A helical minibinder against an AraC family regulator from Haloferax elongans

A strand methionine, set among aromatic side chains and close to two glutamates, distinguishes this site on an AraC family transcriptional regulator from Haloferax elongans. The starting binder has 64 residues and meets the site mainly through its first helix. All structures and changes in binding described here are predictions, not measurements.

Target sequence: MDREPTTVVGIQTHYEGDDSIFEALWQEFGQRWDEFQSLATGDEAFGVMTDVDLETMEFDYTVGVAVDTPDEVPDELVTVDVPGGSYAVFETTLERFESDHEAVLSEWLPQSGYEHGASPEFELYGPEFESGDPTSAYDYYVPVTPTE

Starting binder sequence: MGFERRFQVILAFRLLEKIEKANPDKREAYEALRKIALKEMKIMDDEELFEMLRELVEILREAQ

Co-folded model of the target and the binder:
Amino acid sequence: MDREPTTVVGIQTHYEGDDSIFEALWQEFGQRWDEFQSLATGDEAFGVMTDVDLETMEFDYTVGVAVDTPDEVPDELVTVDVPGGSYAVFETTLERFESDHEAVLSEWLPQSGYEHGASPEFELYGPEFESGDPTSAYDYYVPVTPTE
Amino acid sequence: MGFERRFQVILAFRLLEKIEKANPDKREAYEALRKIALKEMKIMDDEELFEMLRELVEILREAQ
């Protein structure tokens, strides 16, 4: 599951234990959807997890869209690079995420010849995604690298 | 909703992986920890899961 590099432009928050920031971020993104679509190369939304610090349980989270023209991006928006490379991709839902993620990380990955890579993990939401529906499907991307 | 839960699950797997890599001489003990943690996560609410994450951070600190 190889990807070309993707530049994501969006709005970012920092997680340090207050999960209310995620709903606020997605609400702002939704209110500004037309603005993001005018920049985007497609109709998908990204949720990108970067700068993970496992000792503090903190990370940055960016909600945005893929762009080809970063020099046309308003100054207040954040740019995040999603490196090209190999990713394990699985389709999931909010209600299934825990079991699907466990199946990938505990069952598939150890037998795959890959291990968890250093690139950002991210969510990819298509135009059919329904944020209030826990059965609505989206894709989750886990970076992977060859074990040897 | 599911945001907090998803990220706590992601962090738990990342913590368990790092703990297992930090001390290869204790691999069997950390594999047992992984089994217990994954089993318990399935019955924890979000607050209990966050508390388990704090415990995993302490275990990571001691393993390094």

Mutations always refer to the binder. Each mutant is built on and compared with the template, the best design so far, which changes only where stated.

Following Phe7 to Val, Phe13 to Leu and Arg14 to Val, the binder is predicted to bind far less tightly. In the template, Phe7 sits among target Phe22, Met49, Phe59 and Tyr61, Phe13 covers target His101, Glu102 and Leu105, and Arg14 pairs with target Glu121. Shrinking all three plausibly removes too much of the first helix's grip, but the mutant cannot be placed reliably.

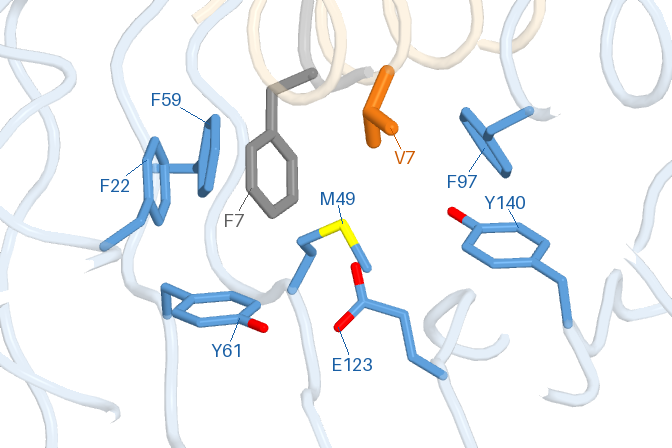
Phe7 to Val near target Phe22, Met49, Phe59 and Tyr61, with the old side chain gray, the new one orange and target residues blue. Each close-up shows one of several predicted models, with close polar atoms joined by dashes; only those that persist from model to model count as bonds in the text.

The mutant with Phe3 to His, Glu4 to Ala and Arg6 to Met should bind more avidly. His3 keeps the contacts with target Phe22 and Trp26 and adds a hydrogen bond to target Tyr125. Ala4 removes a negative charge beside target Asp19. Met6 trades a salt bridge and hydrogen bonds for packing against target Leu94, Phe97, Glu123 and Tyr138. The contributions cannot be separated, and all three mutations enter the template.

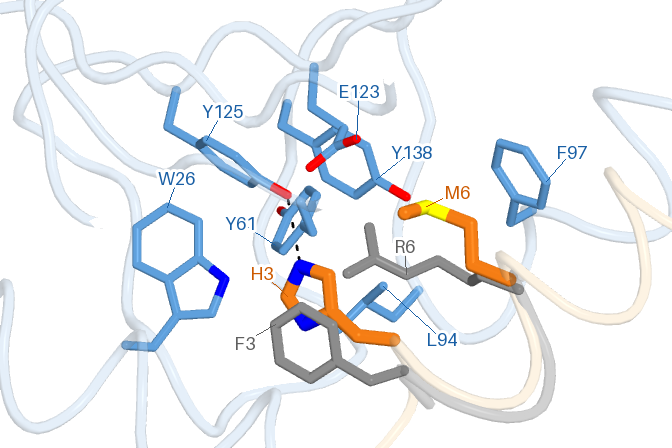
Arg6 to Met and Phe3 to His near target Trp26, Leu94, Phe97 and Tyr125.

Incorporating Arg5 to Tyr, Ile10 to Leu and Leu15 to Phe is expected to reduce affinity sharply. Arg5 normally pairs with target Glu98, Ile10 lies against target Met49, Phe97 and Tyr140, and Leu15 touches target Leu54. No dependable complex emerges, so lost charge pairing and altered shape remain only possible causes.

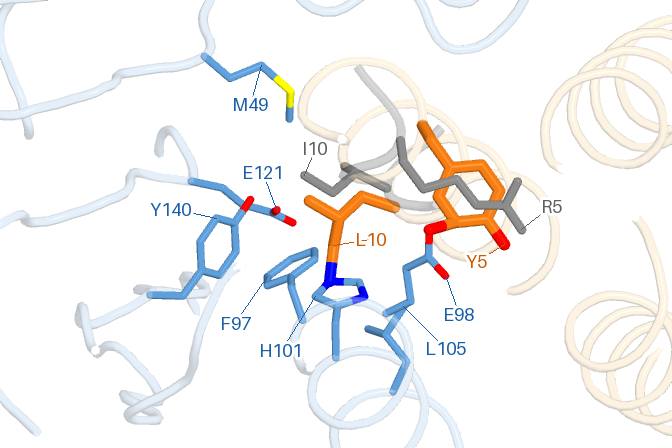
Ile10 to Leu and Arg5 to Tyr near target Met49, Phe97, Glu98 and Tyr140.

Relative to the template, Leu53 to Phe, Val57 to Ala and Gln64 to Tyr make the modelled interaction much weaker. Phe53 still touches target Met57, but Ala57 loses target Glu55 and Met57, and Tyr64 gives up a hydrogen bond to that glutamate. The third helix appears to loosen its hold on this target loop.

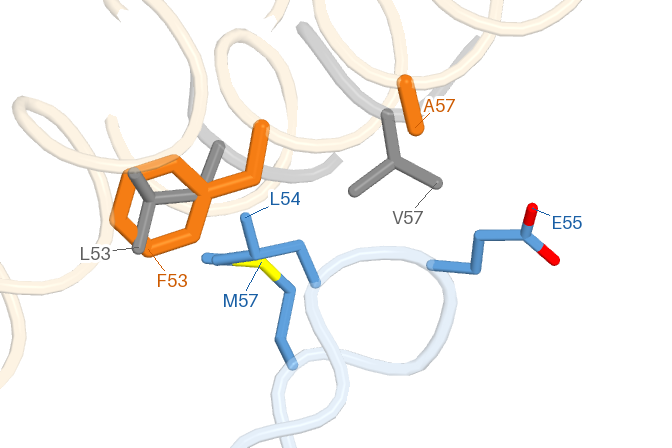
Val57 to Ala and Leu53 to Phe near target Leu54, Glu55 and Met57.

For Gly2 to Leu, Phe7 to Asn and Val9 to Phe, the prediction is greatly reduced binding. Gly2 only grazes target Leu94, while Val9 rests on target Phe97, Glu98 and His101. A polar asparagine may suit the aromatic pocket poorly, although the mutant's position is too uncertain to tell.

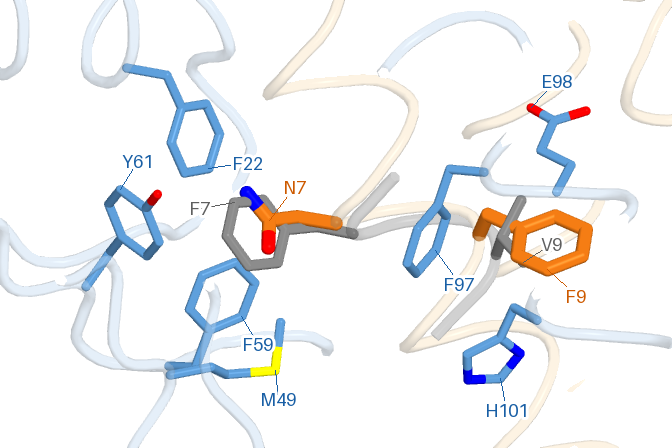
Phe7 to Asn and Val9 to Phe near target Phe22, Phe59, Phe97 and His101.

Following Lys18 to Asn, the binder is predicted to bind about as tightly as the template. Both side chains touch target Leu54, suggesting that this contact needs no positive charge.

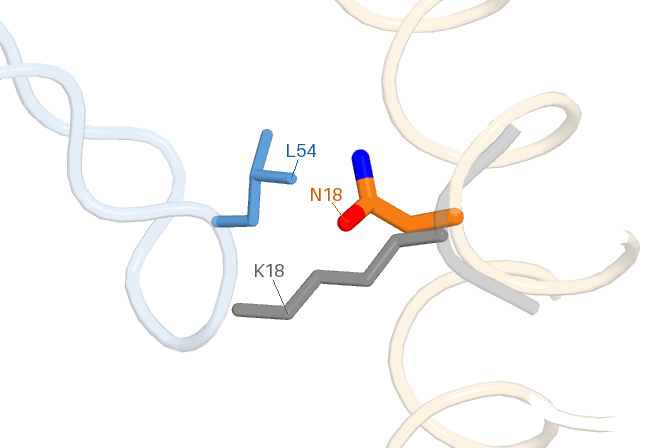
Lys18 to Asn beside target Leu54.

The Phe7 to Leu mutant should bind much as the template does. Leucine reaches the same target residues, Phe22, Met49, Phe59 and Tyr61, so a sizeable nonpolar side chain seems sufficient without a ring.

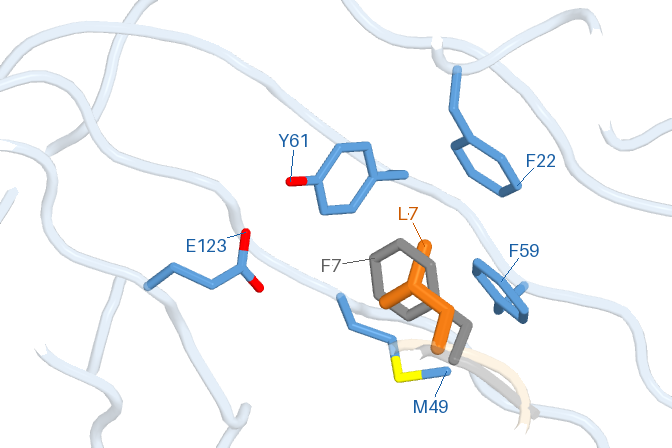
Phe7 to Leu among target Phe22, Met49, Phe59 and Tyr61.

Incorporating Phe50 to Lys is expected to boost affinity. This third-helix position exchanges packing on target Met57 for a salt bridge with target Asp19. The charge pair apparently outweighs both that loss and the loss of the hydrogen bond from binder Gln64. Lys50 joins the template.

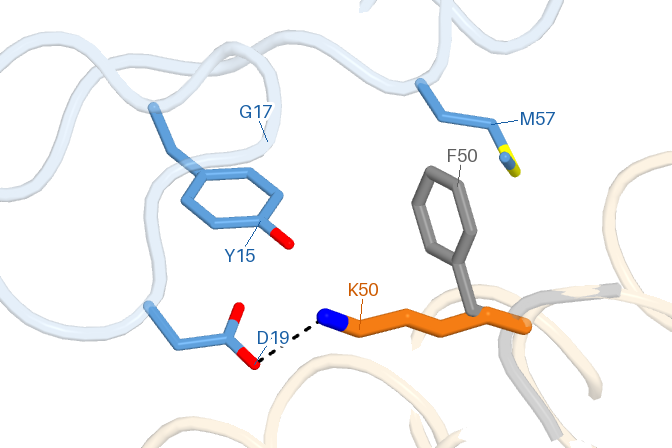
Phe50 to Lys near target Asp19 and Met57.

Relative to the template, Ile10 to Arg makes the modelled interaction neither stronger nor weaker. Arginine retains the packing on target Met49, Phe97 and Tyr140, forms salt bridges with target Glu121 and Glu123, and hydrogen bonds to Tyr140 and the Glu121 backbone. The cost of partly burying a charge, with small contact losses elsewhere, may offset these gains.

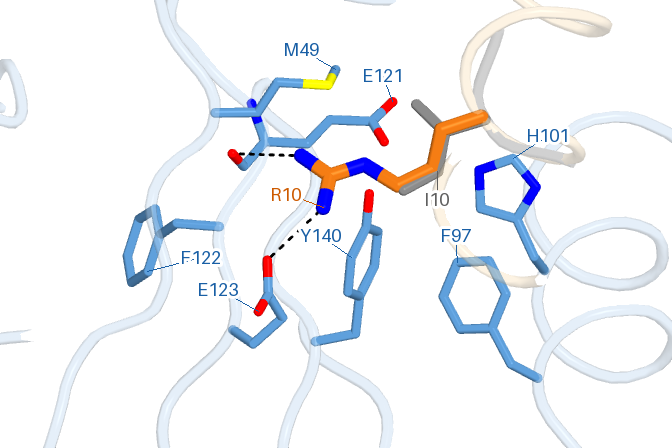
Ile10 to Arg near target Met49, Glu121, Glu123 and Tyr140.

For Leu38 to Ile, the prediction is essentially unchanged binding. This second-helix residue goes from brushing target Glu102 and Ser106 to resting on Glu102, probably too peripheral a change to matter.

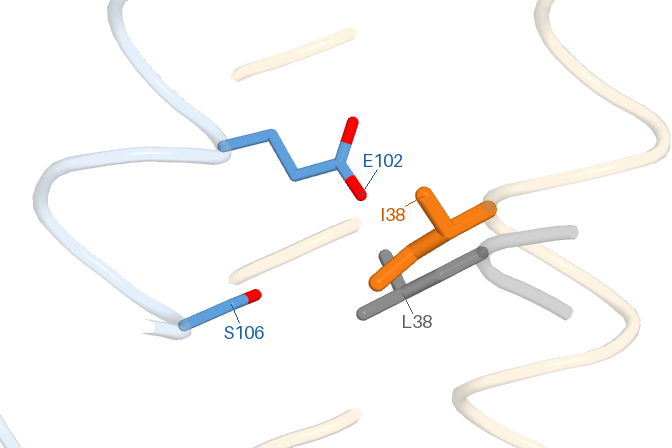
Leu38 to Ile near target Glu102 and Ser106.

Following Phe13 to Tyr, the binder is predicted to bind about as tightly as before. The ring stays on target His101, Glu102 and Leu105, and its hydroxyl bonds to target Ser106, perhaps merely replacing a bond to water.

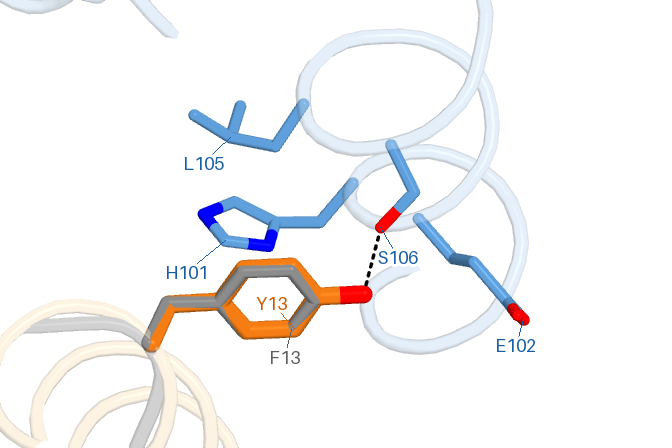
Phe13 to Tyr near target His101, Glu102, Leu105 and Ser106.

The mutant with Leu15 to Ile, Glu31 to Arg and Lys42 to Gln should bind like the template. Ile15 keeps target Leu54 but loses target Met57, and position 31 stays clear of the interface. Gln42 replaces the salt bridge to target Glu102 with a hydrogen bond and also engages target Glu98, which may compensate.

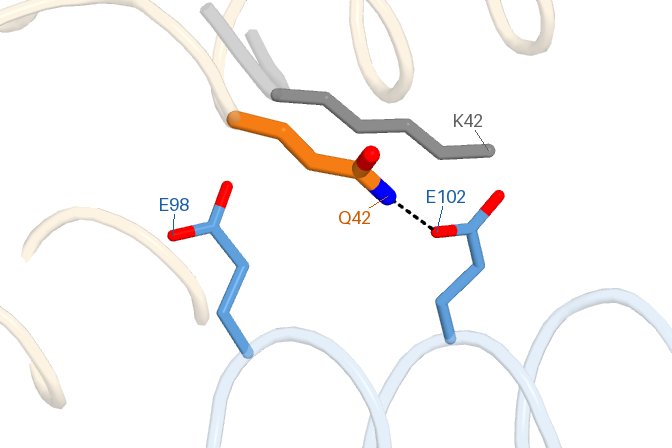
Lys42 to Gln near target Glu98 and Glu102.

Incorporating Met1 to Glu, Phe7 to Tyr and Glu17 to Ile is expected to reduce affinity greatly. Glu1 gives up contacts with target Glu95 and Pro134 and brings its charge near target Glu23. Ile17 loses the hydrogen bond to target His116. Tyr7 stays in the pocket and bonds to target Glu123, but burying its hydroxyl could carry a cost. Any of these may contribute.

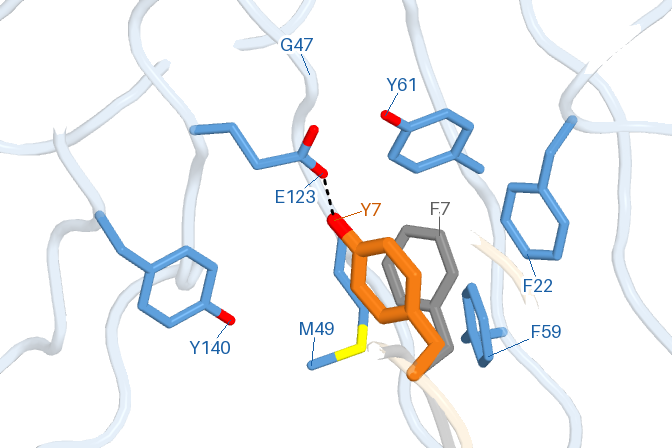
Phe7 to Tyr among target Phe22, Met49, Phe59, Tyr61 and Glu123.

Relative to the template, Arg61 to His leaves the modelled interaction about equally strong. Histidine gives up arginine's hydrogen bond to the backbone of target Glu55, so that bond appears dispensable.

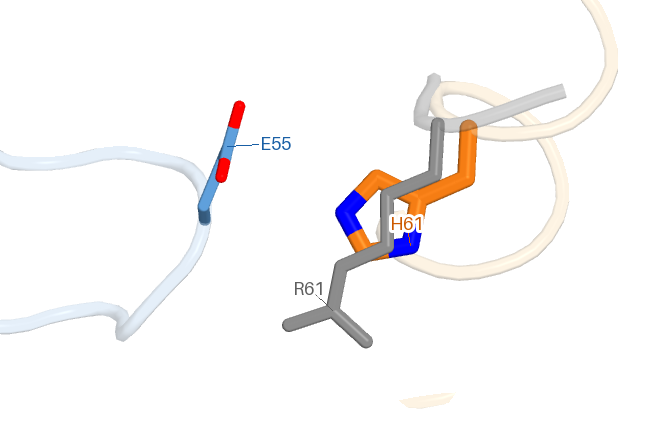
Arg61 to His beside target Glu55.

For Leu15 to Pro, the prediction is severely reduced binding. Leu15 lies against target Leu54 and Met57, and the mutant has no reliable placement. Proline lacks the amide hydrogen that a helix needs and probably distorts the main binding helix.

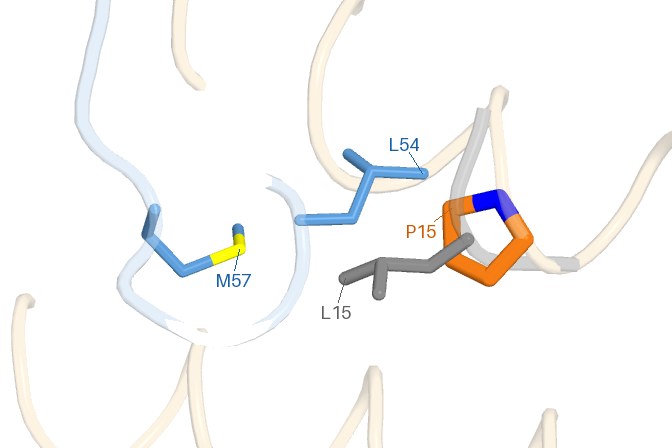
Leu15 to Pro near target Leu54 and Met57.

Following His3 to Phe, Phe7 to Leu and Phe13 to Tyr, the binder is predicted to bind about as tightly as the template. Phe3 exchanges hydrogen bonds to target Trp26 and Tyr125 for wider packing that reaches target Phe129 and Ser131. Leu7 and Tyr13 preserve the existing packing. Either ring therefore seems acceptable at position 3.

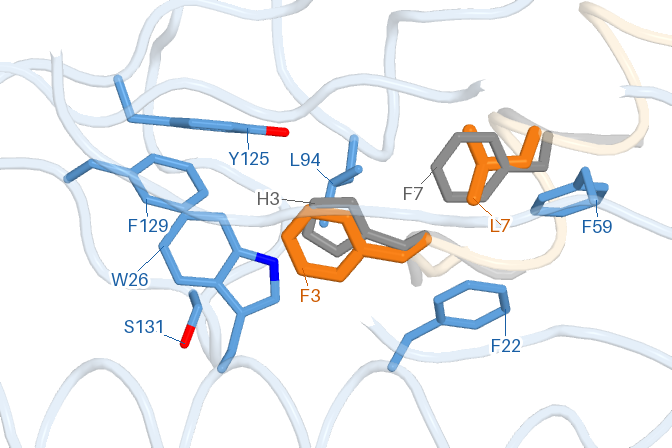
His3 to Phe and Phe7 to Leu near target Phe22, Trp26, Phe59 and Tyr125.

The mutant with Met1 to Ser, Gln8 to Leu and Ile10 to Arg should bind more avidly. Ser1 makes no lasting contact, Leu8 skims target Tyr15, and Arg10 again links target Glu121, Glu123 and Tyr140. Because Arg10 alone is neutral, the gain seems to need one or both of the other mutations, though their contacts do not explain it. All three enter the template.

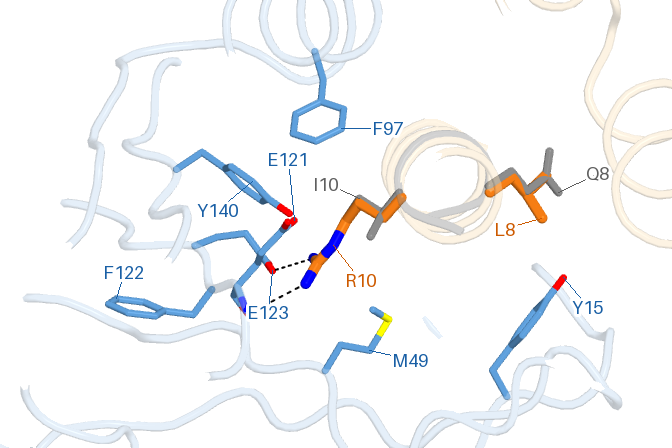
Ile10 to Arg and Gln8 to Leu near target Tyr15, Glu121, Glu123 and Tyr140.

Incorporating Phe7 to Asn, Val9 to Phe and Leu49 to Phe is expected to reduce affinity. Asn7 keeps the pocket contacts but offers less nonpolar surface. Phe9 extends to target His101, and Phe49 scarcely reaches target Glu98. Binder Arg10 also loses target Phe97 and its salt bridge to target Glu121, so the damage may be partly indirect.

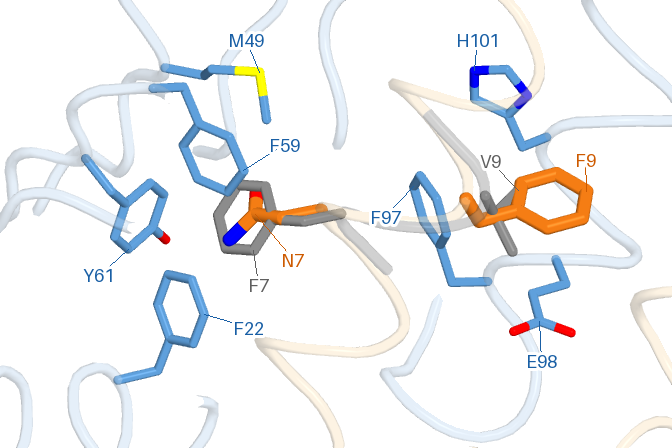
Phe7 to Asn and Val9 to Phe near target Met49, Tyr61, Phe97 and His101.

Relative to the template, Phe7 to Gln, Arg10 to Lys and Phe13 to Tyr make the modelled interaction weaker. Gln7 bonds to target Glu123 but puts an amide in the aromatic pocket. Lys10 retains target Glu123 and Tyr140 while losing its bonds to target Glu121. Tyr13 packs as before and is neutral alone, making the other two the likelier causes.

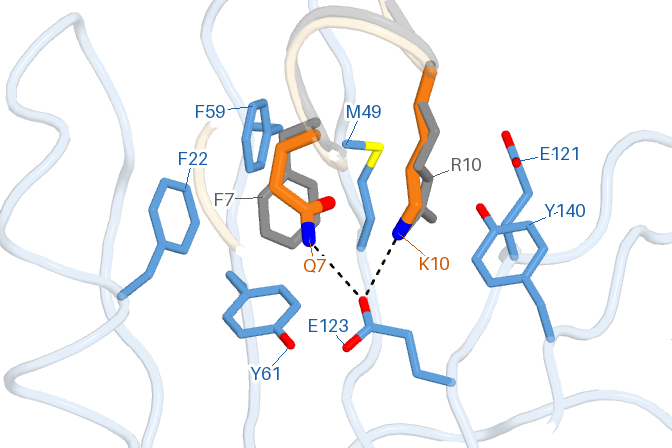
Arg10 to Lys and Phe7 to Gln near target Phe22, Phe59, Glu121 and Glu123.

The best design overall carries Ser1, His3, Ala4, Met6, Leu8, Arg10 and Lys50, and is predicted to bind far better than the starting binder, with a well-defined interface.

Final binder sequence: SGHARMFLVRLAFRLLEKIEKANPDKREAYEALRKIALKEMKIMDDEELKEMLRELVEILREAQ

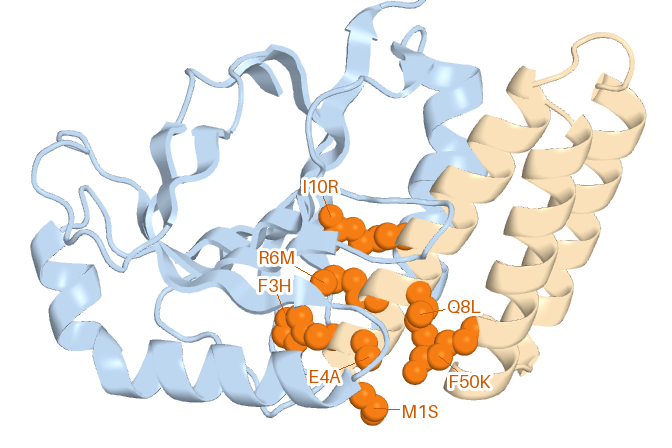
The final complex, with the target pale blue, the binder pale orange and side chains that differ from the start as orange spheres.

The predictions favor an unbroken first helix with Phe or Leu at position 7, filling the pocket around target Met49, and aromatic rings at positions 3 and 13. They favor Ala4 beside target Asp19 and Met6 against target Phe97, although these are tested only together with His3. Position 10 accepts Ile or Arg, the latter combining packing with salt bridges to target Glu121 and Glu123. Around this core, the preferred design meets target acids with Arg5, Lys42 and especially Lys50, and keeps Leu53 and Val57 on target Met57. Binder positions 18, 38 and 61 tolerate the substitutions tried.

The clearest thing to avoid is proline within the first helix. Small or polar residues at position 7, a shortened side chain at position 57 and added negative charge near target acids also accompany weaker predicted binding, though only in combination with other mutations. An extra hydrogen bond or salt bridge does not by itself ensure a predicted gain.